# Nanobody variants against a bacterial PaaI family thioesterase

Target, a bacterial PaaI family thioesterase: MVAVESGRIRMRLSLRPEHLAPNGFLHAAVMITLADTACGYGALANLPQGASNFTTVELKCNFLGTARDGAIACDATPVHLGRSTQVWDAEVRDEASGQRLAMFRCTQLVLWPRS

Starting nanobody, numbered sequentially along the chain: QVQLQESGGGLVQAGGSLRLSCAASERISSFASVGWFRQGPGKEREFAAAIIWINGRTYYADSVKGRFTISRDNDKNTVYLQMNSLKPDDTAVYYCAAEHYIELNLEFKEEDMDYWGQGTQVTVSS

Predicted structure:
Amino acid sequence: MVAVESGRIRMRLSLRPEHLAPNGFLHAAVMITLADTACGYGALANLPQGASNFTTVELKCNFLGTARDGAIACDATPVHLGRSTQVWDAEVRDEASGQRLAMFRCTQLVLWPRS
Amino acid sequence: QVQLQESGGGLVQAGGSLRLSCAASERISSFASVGWFRQGPGKEREFAAAIIWINGRTYYADSVKGRFTISRDNDKNTVYLQMNSLKPDDTAVYYCAAEHYIELNLEFKEEDMDYWGQGTQVTVSS
């Protein structure tokens, strides 16, 4: 088990032109990708002993802003770390300004080895 | 204030080995990644190796793959760089660096590092 301070996972993405939609706004899917990845690292680091993996069964994202350059940063935190399920929250922010760009929650199903 | 302190540098003959250590003033597990950069004579500082704290995965520059191994010791709050099969081109000041946020694309860029050590000299003689 990897110890993460307060259970928080921190990830970022330096923005490139391909991350922008044709209208010049950040692709919604890019923010989802960052948040989902951060939550996934959290889930793996917090699997119950004996569990083999996880899979995501639900996610929701509310988009509150955009960014066009610089970087976006994501902090993921656990909401529920159960034997069968985990729930993770993540927040995506503009790295430079701190402006919140998205709120994200997902539910992971904990996978157990067959015997 | 976060401080990183390298040790273990020195003079070694080509083909030899050294192990560098990086100790942190805060728990190293609070960083998203910890790694090593190096700056050879007349060269720009370049990435060498990194370890992602949460999952223990390691990443290496092509120039050091297979020869260098990065590892960690949570109890000692320390990250190590084991350097084997050293070549004169490995002569450089080696810097420990840490960042709070892992780049999604796993690019370890000098400008993204939040903290730097003072550096330790490694000299590989032919």
């Amino acid at each position: 088990m990897v110890a993460v301070e307060s259970g928080r996972i921190r990830m970022r993405l330096s923005l490139r032109p391909e991350h922008l939609a044709p209208n010049g706004f950040l692709h919604a899917a890019v923010m989802i990708t960052l948040a989902d990845t951060a939550c996934g690292y959290g889930a793996l680091a917090n699997l119950p002993q004996g569990a083999s993996n996880f899979t995501t069964v639900e996610l929701k994202c509310n988009f509150l802003g955009t960014a066009r350059d610089g970087a976006i940063a994501c902090d993921a935190t656990p909401v529920h770390l159960g034997r069968s399920t985990q729930v993770w929250d993540a927040e995506v922010r503009d790295e430079a300004s701190g402006q919140r760009l998205a709120m994200f929650r997902c539910t992971q199903l904990v996978l157990w080895p067959r015997s | 204030q976060v401080q990183l302190q390298e040790s273990g540098g020195g003079l070694v003959q080509a083909g030899g080995s050294l192990r560098l250590s990086c100790a942190a003033s805060e728990r190293i597990s609070s960083f998203a990644s910890v790694g090593w950069f190096r700056q050879g004579p007349g060269k720009e500082r370049e990435f060498a190796a990194a370890i992602i704290w949460i999952n223990g995965r390691t990443y290496y520059a092509d120039s050091v793959k297979g020869r260098f191994t990065i590892s960690r010791d949570n109890d000692k709050n320390t990250v190590y760089l084991q350097m084997n099969s050293l070549k004169p081109d490995d002569t450089a000041v080696y810097y420990c660096a840490a960042e709070h946020y892992i780049e999604l694309n796993l690019e370890f860029k000098e400008e993204d590092m939040d903290y730097w050590g003072q550096g330790t000299q490694v000299t590989v003689s032919s």

All structures and binding effects here are computed predictions, not measurements.

## 1. CDR3 positions 101 and 103

The first variant is Y101→G + E103→Y. Binder Y101 packs against target R10, M11, R12 and A73 and hydrogen-bonds to D75. Binder E103 forms a salt bridge with target R12, touches L13 and hydrogen-bonds to S14.

The pair is predicted to bind far worse, with no reliable placement on the target. Removing a broad aromatic contact and a charge pair together probably costs too much.

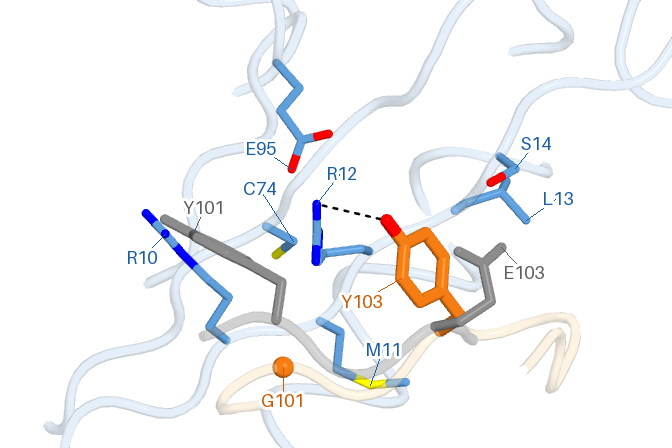
Y101→G + E103→Y near target R10 to S14, with old side chains gray, new ones orange and target residues blue. Only one of the repeated predictions is pictured each time, with dashes for its possible hydrogen bonds; some don't hold up in repeat predictions, and the text doesn't count them.

## 2. CDR1 and central CDR3

S30→G + Y101→M + I102→V + E103→Q revisits both positions. Binder S30 grazes target E5 and R10, while binder I102 packs on M11 and pairs its backbone with target R10 and R12, as neighboring β-strands do.

This variant is less likely to bind, by the model. M101 keeps most of the packing but loses target D75, V102 loses the backbone bond to R10, and Q103 retains only packing on R12. A looser hold on the strand may be responsible.

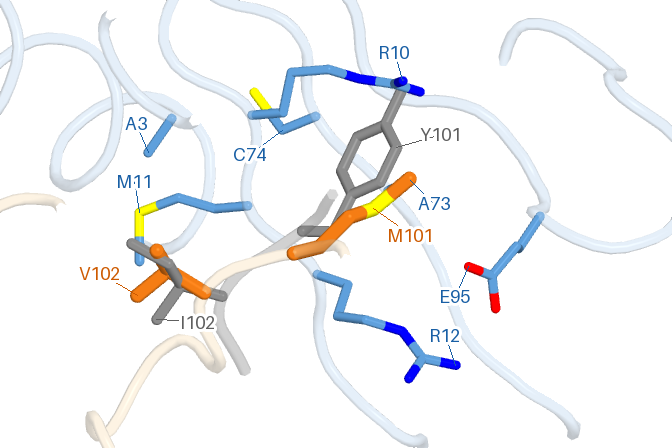
Y101→M + I102→V beside target R10, M11, R12 and A73.

## 3. CDR1 position 30

S30→Y enlarges a binder residue that only brushes target E5 and R10.

Predicted binding is about the same, so the substitution is not kept. Y30 gains a hydrogen bond to target R10 involving backbone, which seems to add little at this peripheral site.

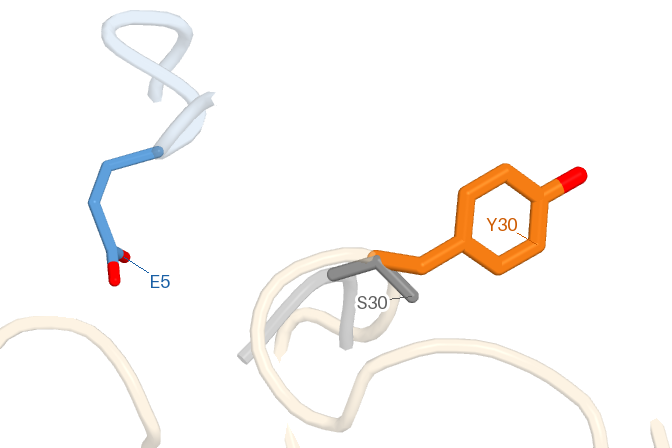
S30→Y near target E5.

## 4. CDR3 position 105

N105→D puts a negative charge where the binder lightly touches target L13.

The substitution is expected to help and enters the parent sequence. D105 packs on target L13, while binder Y101 loses its bond to D75 and binder E103 loses its contacts with L13 and the S14 backbone. A short acidic side chain may suit this arginine-rich region, but no new salt bridge appears and the contacts leave the gain largely unexplained.

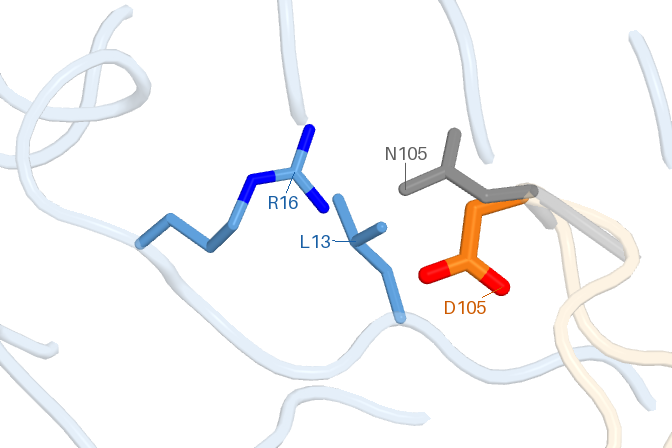
N105→D beside target L13 and R16.

## 5. CDR2 and CDR3

In W53→F + N55→T + Y101→F + L104→G, binder W53 and N55 start out barely reaching target A3 and Y41, respectively, and Y101 lies along the strand. Binder L104 packs against target M11, L13, L34 and T37 and bonds to R12 backbone to backbone.

Predicted binding is far worse, and the model finds no dependable pose. Stripping the leucine from a largely hydrophobic site between strand and helix is a plausible cause, though it is not tested alone.

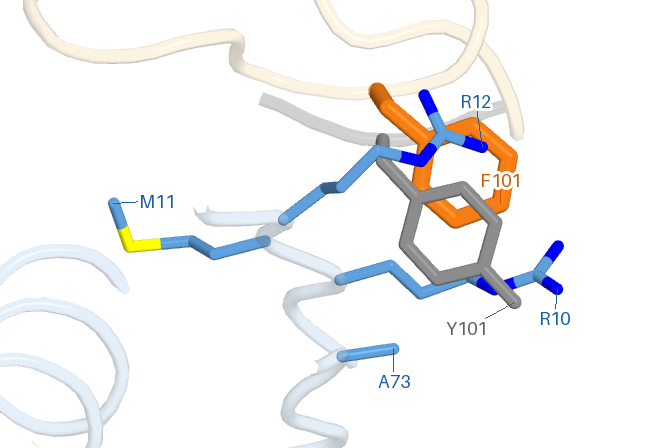
Y101→F against target R10, M11, R12 and A73.

## 6. CDR3 positions 101 and 109

Y101→K + K109→L replaces the binder's strand-covering tyrosine and a lysine that grazes target S14.

The combination is expected to hurt. K101 touches the same target residues and adds a salt bridge to E95, while L109 has no lasting contact. Lysine may be a poor substitute for a ring between target R10 and R12, both positively charged, although L109 could also contribute.

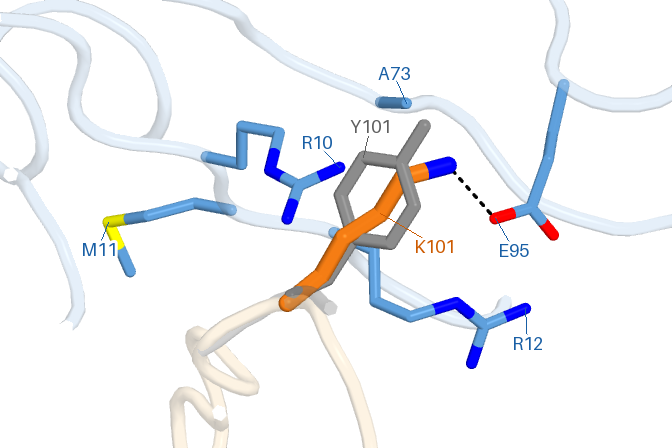
Y101→K with target R10 to R12, A73 and E95.

## 7. Positions 55 and 103

N55→E + E103→L alters the binder's faint contact with target Y41 and its salt bridge from position 103 to R12.

By the model, this variant is much less likely to bind. E55 packs on and hydrogen-bonds to target Y41, while L103 merely packs on R12. The arginine may need a polar partner, or the new charge at binder position 55 may be costly.

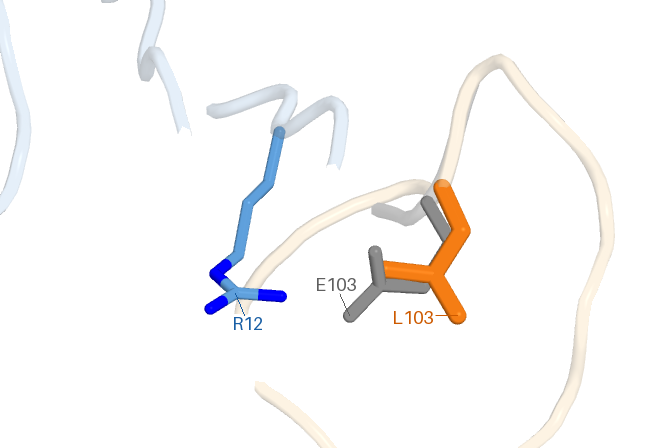
E103→L beside target R12.

## 8. CDR3 position 103

E103→Q removes the charge that pairs with target R12 while preserving the side chain's shape.

The model expects little difference, and the parent sequence stands. Q103 packs on and hydrogen-bonds to target R12, while binder D105 loses its packing on L13. A neutral polar partner apparently suffices in this background.

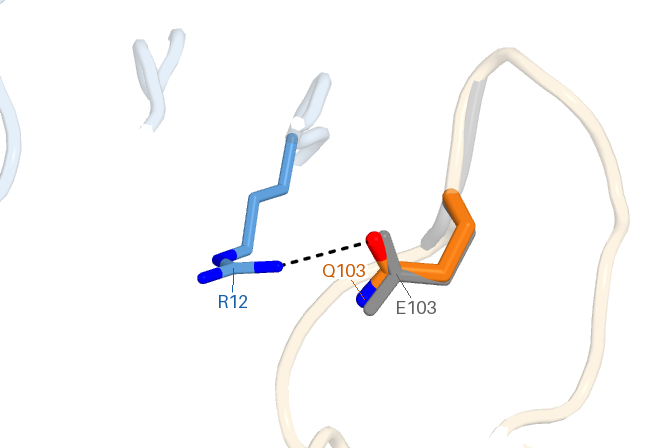
E103→Q beside target R12.

## 9. Positions 55, 100, 102 and 105

Next comes N55→V + H100→Y + I102→F + D105→Q. Binder N55 and H100 skim target Y41 and R10, respectively. Binder I102 pairs with the strand and packs on target M11 and Y41, and binder D105 rests on L13.

The variant is predicted to bind far worse. Yet V55 and Y100 now pack on their target neighbors, and F102 and Q105 keep the old contacts. Crowding or the lost charge could matter, but the contacts do not explain the drop.

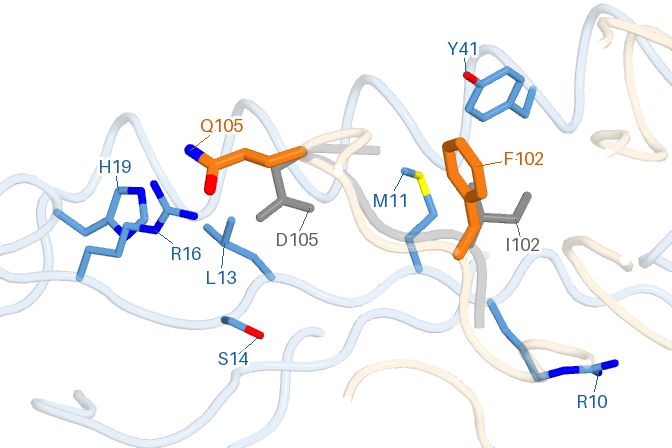
I102→F + D105→Q among target R10, M11, L13, H19 and Y41.

## 10. All three CDRs

In S29→K + I54→V + D105→E + D112→T, binder S29 starts out brushing target A3 and V4. Binder I54 packs on target I9, Y41 and A45, binder D105 touches L13, and binder D112 forms a salt bridge with R12.

These substitutions are expected to hurt badly. K29 has no stable contact, V54 keeps only target I9, and T112 hardly reaches R12, although E105 gains a hydrogen bond to target H19. The lost salt bridge is a reasonable suspect, but is not isolated.

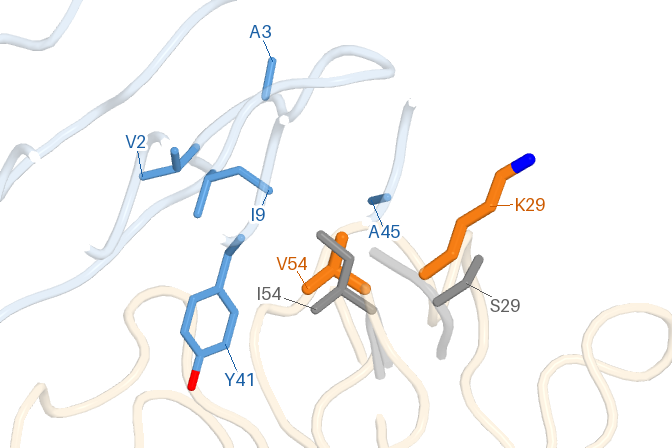
I54→V + S29→K near target V2, A3, I9, Y41 and A45.

## 11. CDR1 and position 109

I28→L + S30→N + S33→A + K109→R changes CDR1 residues with no steady target contact, plus the binder lysine that grazes target S14.

The variant is predicted to bind better, and all four substitutions join the parent sequence. N30 just reaches target V4, R109 still grazes S14, and binder I54 loses its packing on Y41. These contacts do not account for the gain, which may come from loop shape.

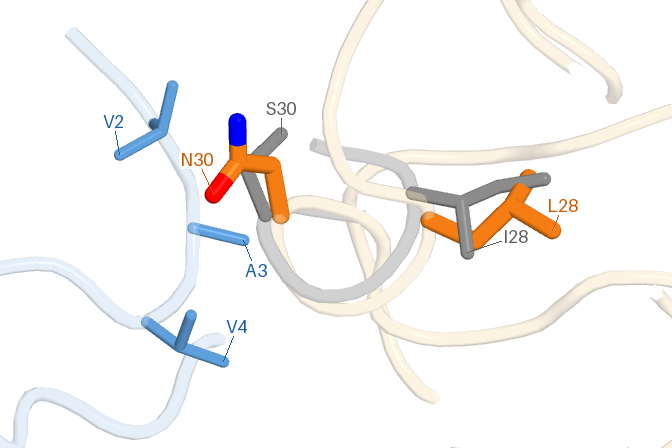
S30→N + I28→L near target V2, A3 and V4.

## 12. Positions 29, 52, 101 and 103

S29→T + I52→L + Y101→W + E103→L alters the binder's light contacts with target V4 and Y41, along with two central residues. Binder Y101 now hydrogen-bonds to target R10 as well as packing along the strand, and binder E103 pairs with R12.

Binding is much less likely, by the model, and no convincing pose emerges. Tryptophan may be too bulky, and leucine again offers target R12 no polar partner.

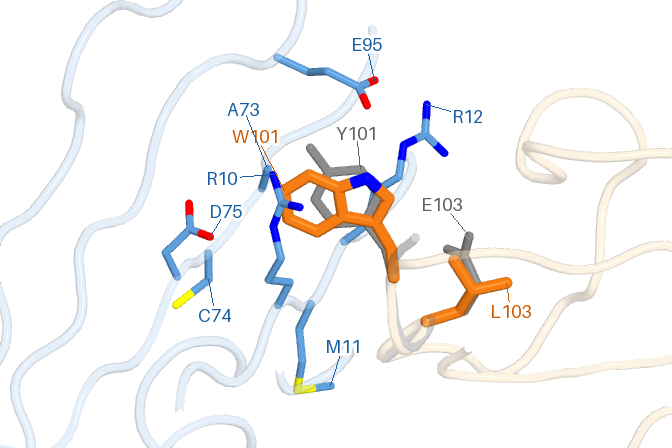
Y101→W + E103→L around target R10 to R12 and A73 to D75.

## 13. CDR3 positions 100 and 103

H100→L + E103→Q replaces a binder histidine that brushes target R10 and the glutamate paired with R12.

The pair is predicted to bind worse. Q103 hydrogen-bonds to target R12, but the pose shifts: binder Y101 bonds to D75 instead of R10, and binder I102 and L104 lose target Y41 and M11, respectively. Since E103→Q alone makes little difference, suspicion falls on L100, though the parent sequence has changed since variant 8.

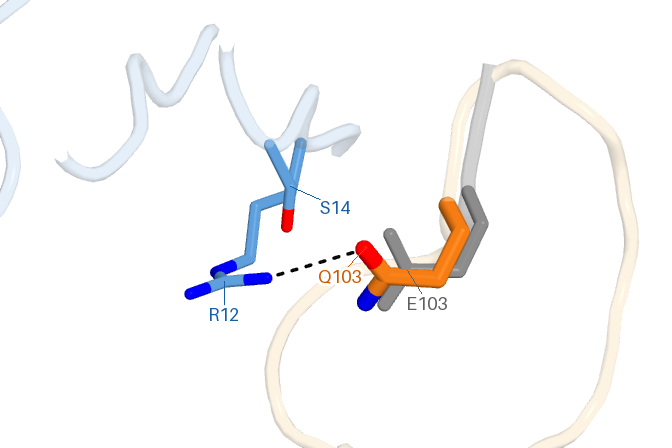
E103→Q near target R12 and S14.

## 14. Positions 54, 101, 105 and 109

I54→T + Y101→F + D105→N + R109→N affects binder I54's packing on target I9 and A45, and binder Y101's packing and bond to R10. Binder D105 and R109 only skim target L13 and S14.

The set is expected to hurt severely, and the model cannot place the nanobody with confidence. It puts a polar group on a hydrophobic patch, removes the tyrosine hydroxyl and reverses N105→D, any of which could contribute.

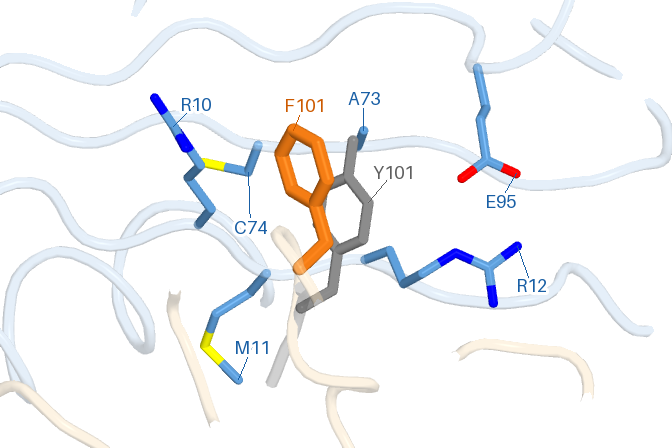
Y101→F beside target R10, M11, R12 and A73.

## 15. Positions 32 and 54

A32→G + I54→V trims binder A32, which has no persistent target contact, and binder I54, which packs on target I9 and A45.

This variant is more likely to bind, by the model, and becomes the parent sequence. V54 packs on target I9 and Y41, while G32 stays off the target. Valine also appears in the much poorer variant 10, so its value may depend on context, or glycine may supply the gain by letting the loops settle.

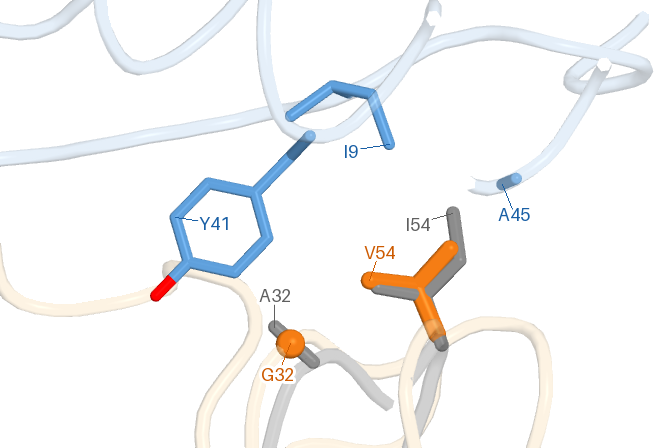
I54→V + A32→G with target I9, Y41 and A45.

## 16. CDR3 position 113

M113→F changes a binder residue with no steady target contact.

Predicted binding is essentially unchanged, and methionine stays. F113 also remains off the target, which probably explains the small effect. Binder Y101 loses its hydrogen bond to target R10, suggesting that this bond is dispensable.

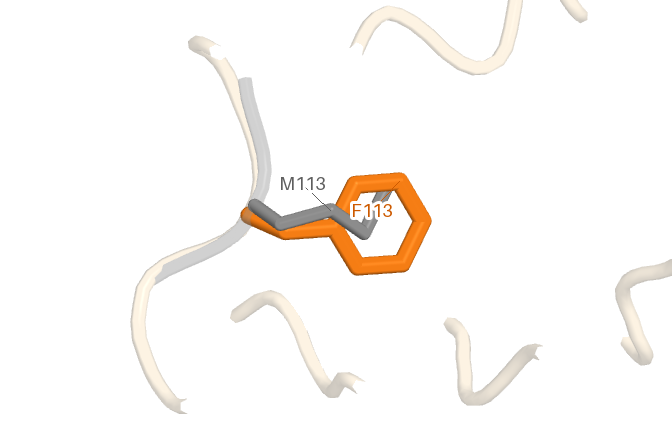
M113→F, with no target residue close enough to draw.

## What the predictions favor

The best design is variant 15, which carries I28→L + S30→N + A32→G + S33→A + I54→V + N105→D + K109→R. It is predicted to bind far better than the starting nanobody, with a confidently modelled interface.

Final sequence: QVQLQESGGGLVQAGGSLRLSCAASERLSNFGAVGWFRQGPGKEREFAAAIIWVNGRTYYADSVKGRFTISRDNDKNTVYLQMNSLKPDDTAVYYCAAEHYIELDLEFREEDMDYWGQGTQVTVSS

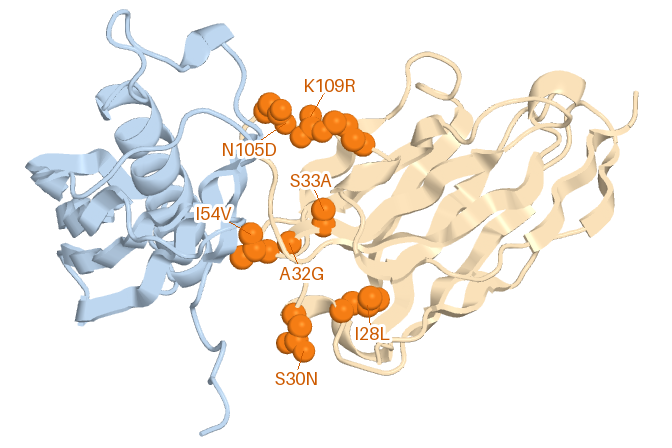
The final complex, with the target pale blue, the binder pale orange and side chains that differ from the start as orange spheres.

The predictions favor a CDR3 laid along target R10 to R12, held by backbone bonds from binder I102 and L104. Their aliphatic side chains cover target M11, L13, L34, T37 and Y41. Binder position 101 appears to want tyrosine: every replacement occurs in a poorer variant, though always alongside other substitutions.

Target R12 is best given polar partners, here binder E103 and D112, with glutamine tolerated at 103 when introduced alone. Aspartate at binder position 105 is the only gain traced to a single substitution. Target I9 and Y41 suit a compact hydrophobic residue at binder position 54. The CDR1 substitutions and R109 are supported only in combination.

The predictions argue against glycine in the CDR3 contact segment, leucine at binder position 103, and changing several central contacts at once. An added hydrogen bond or salt bridge is not enough to recommend a variant, since several gain one without any predicted benefit.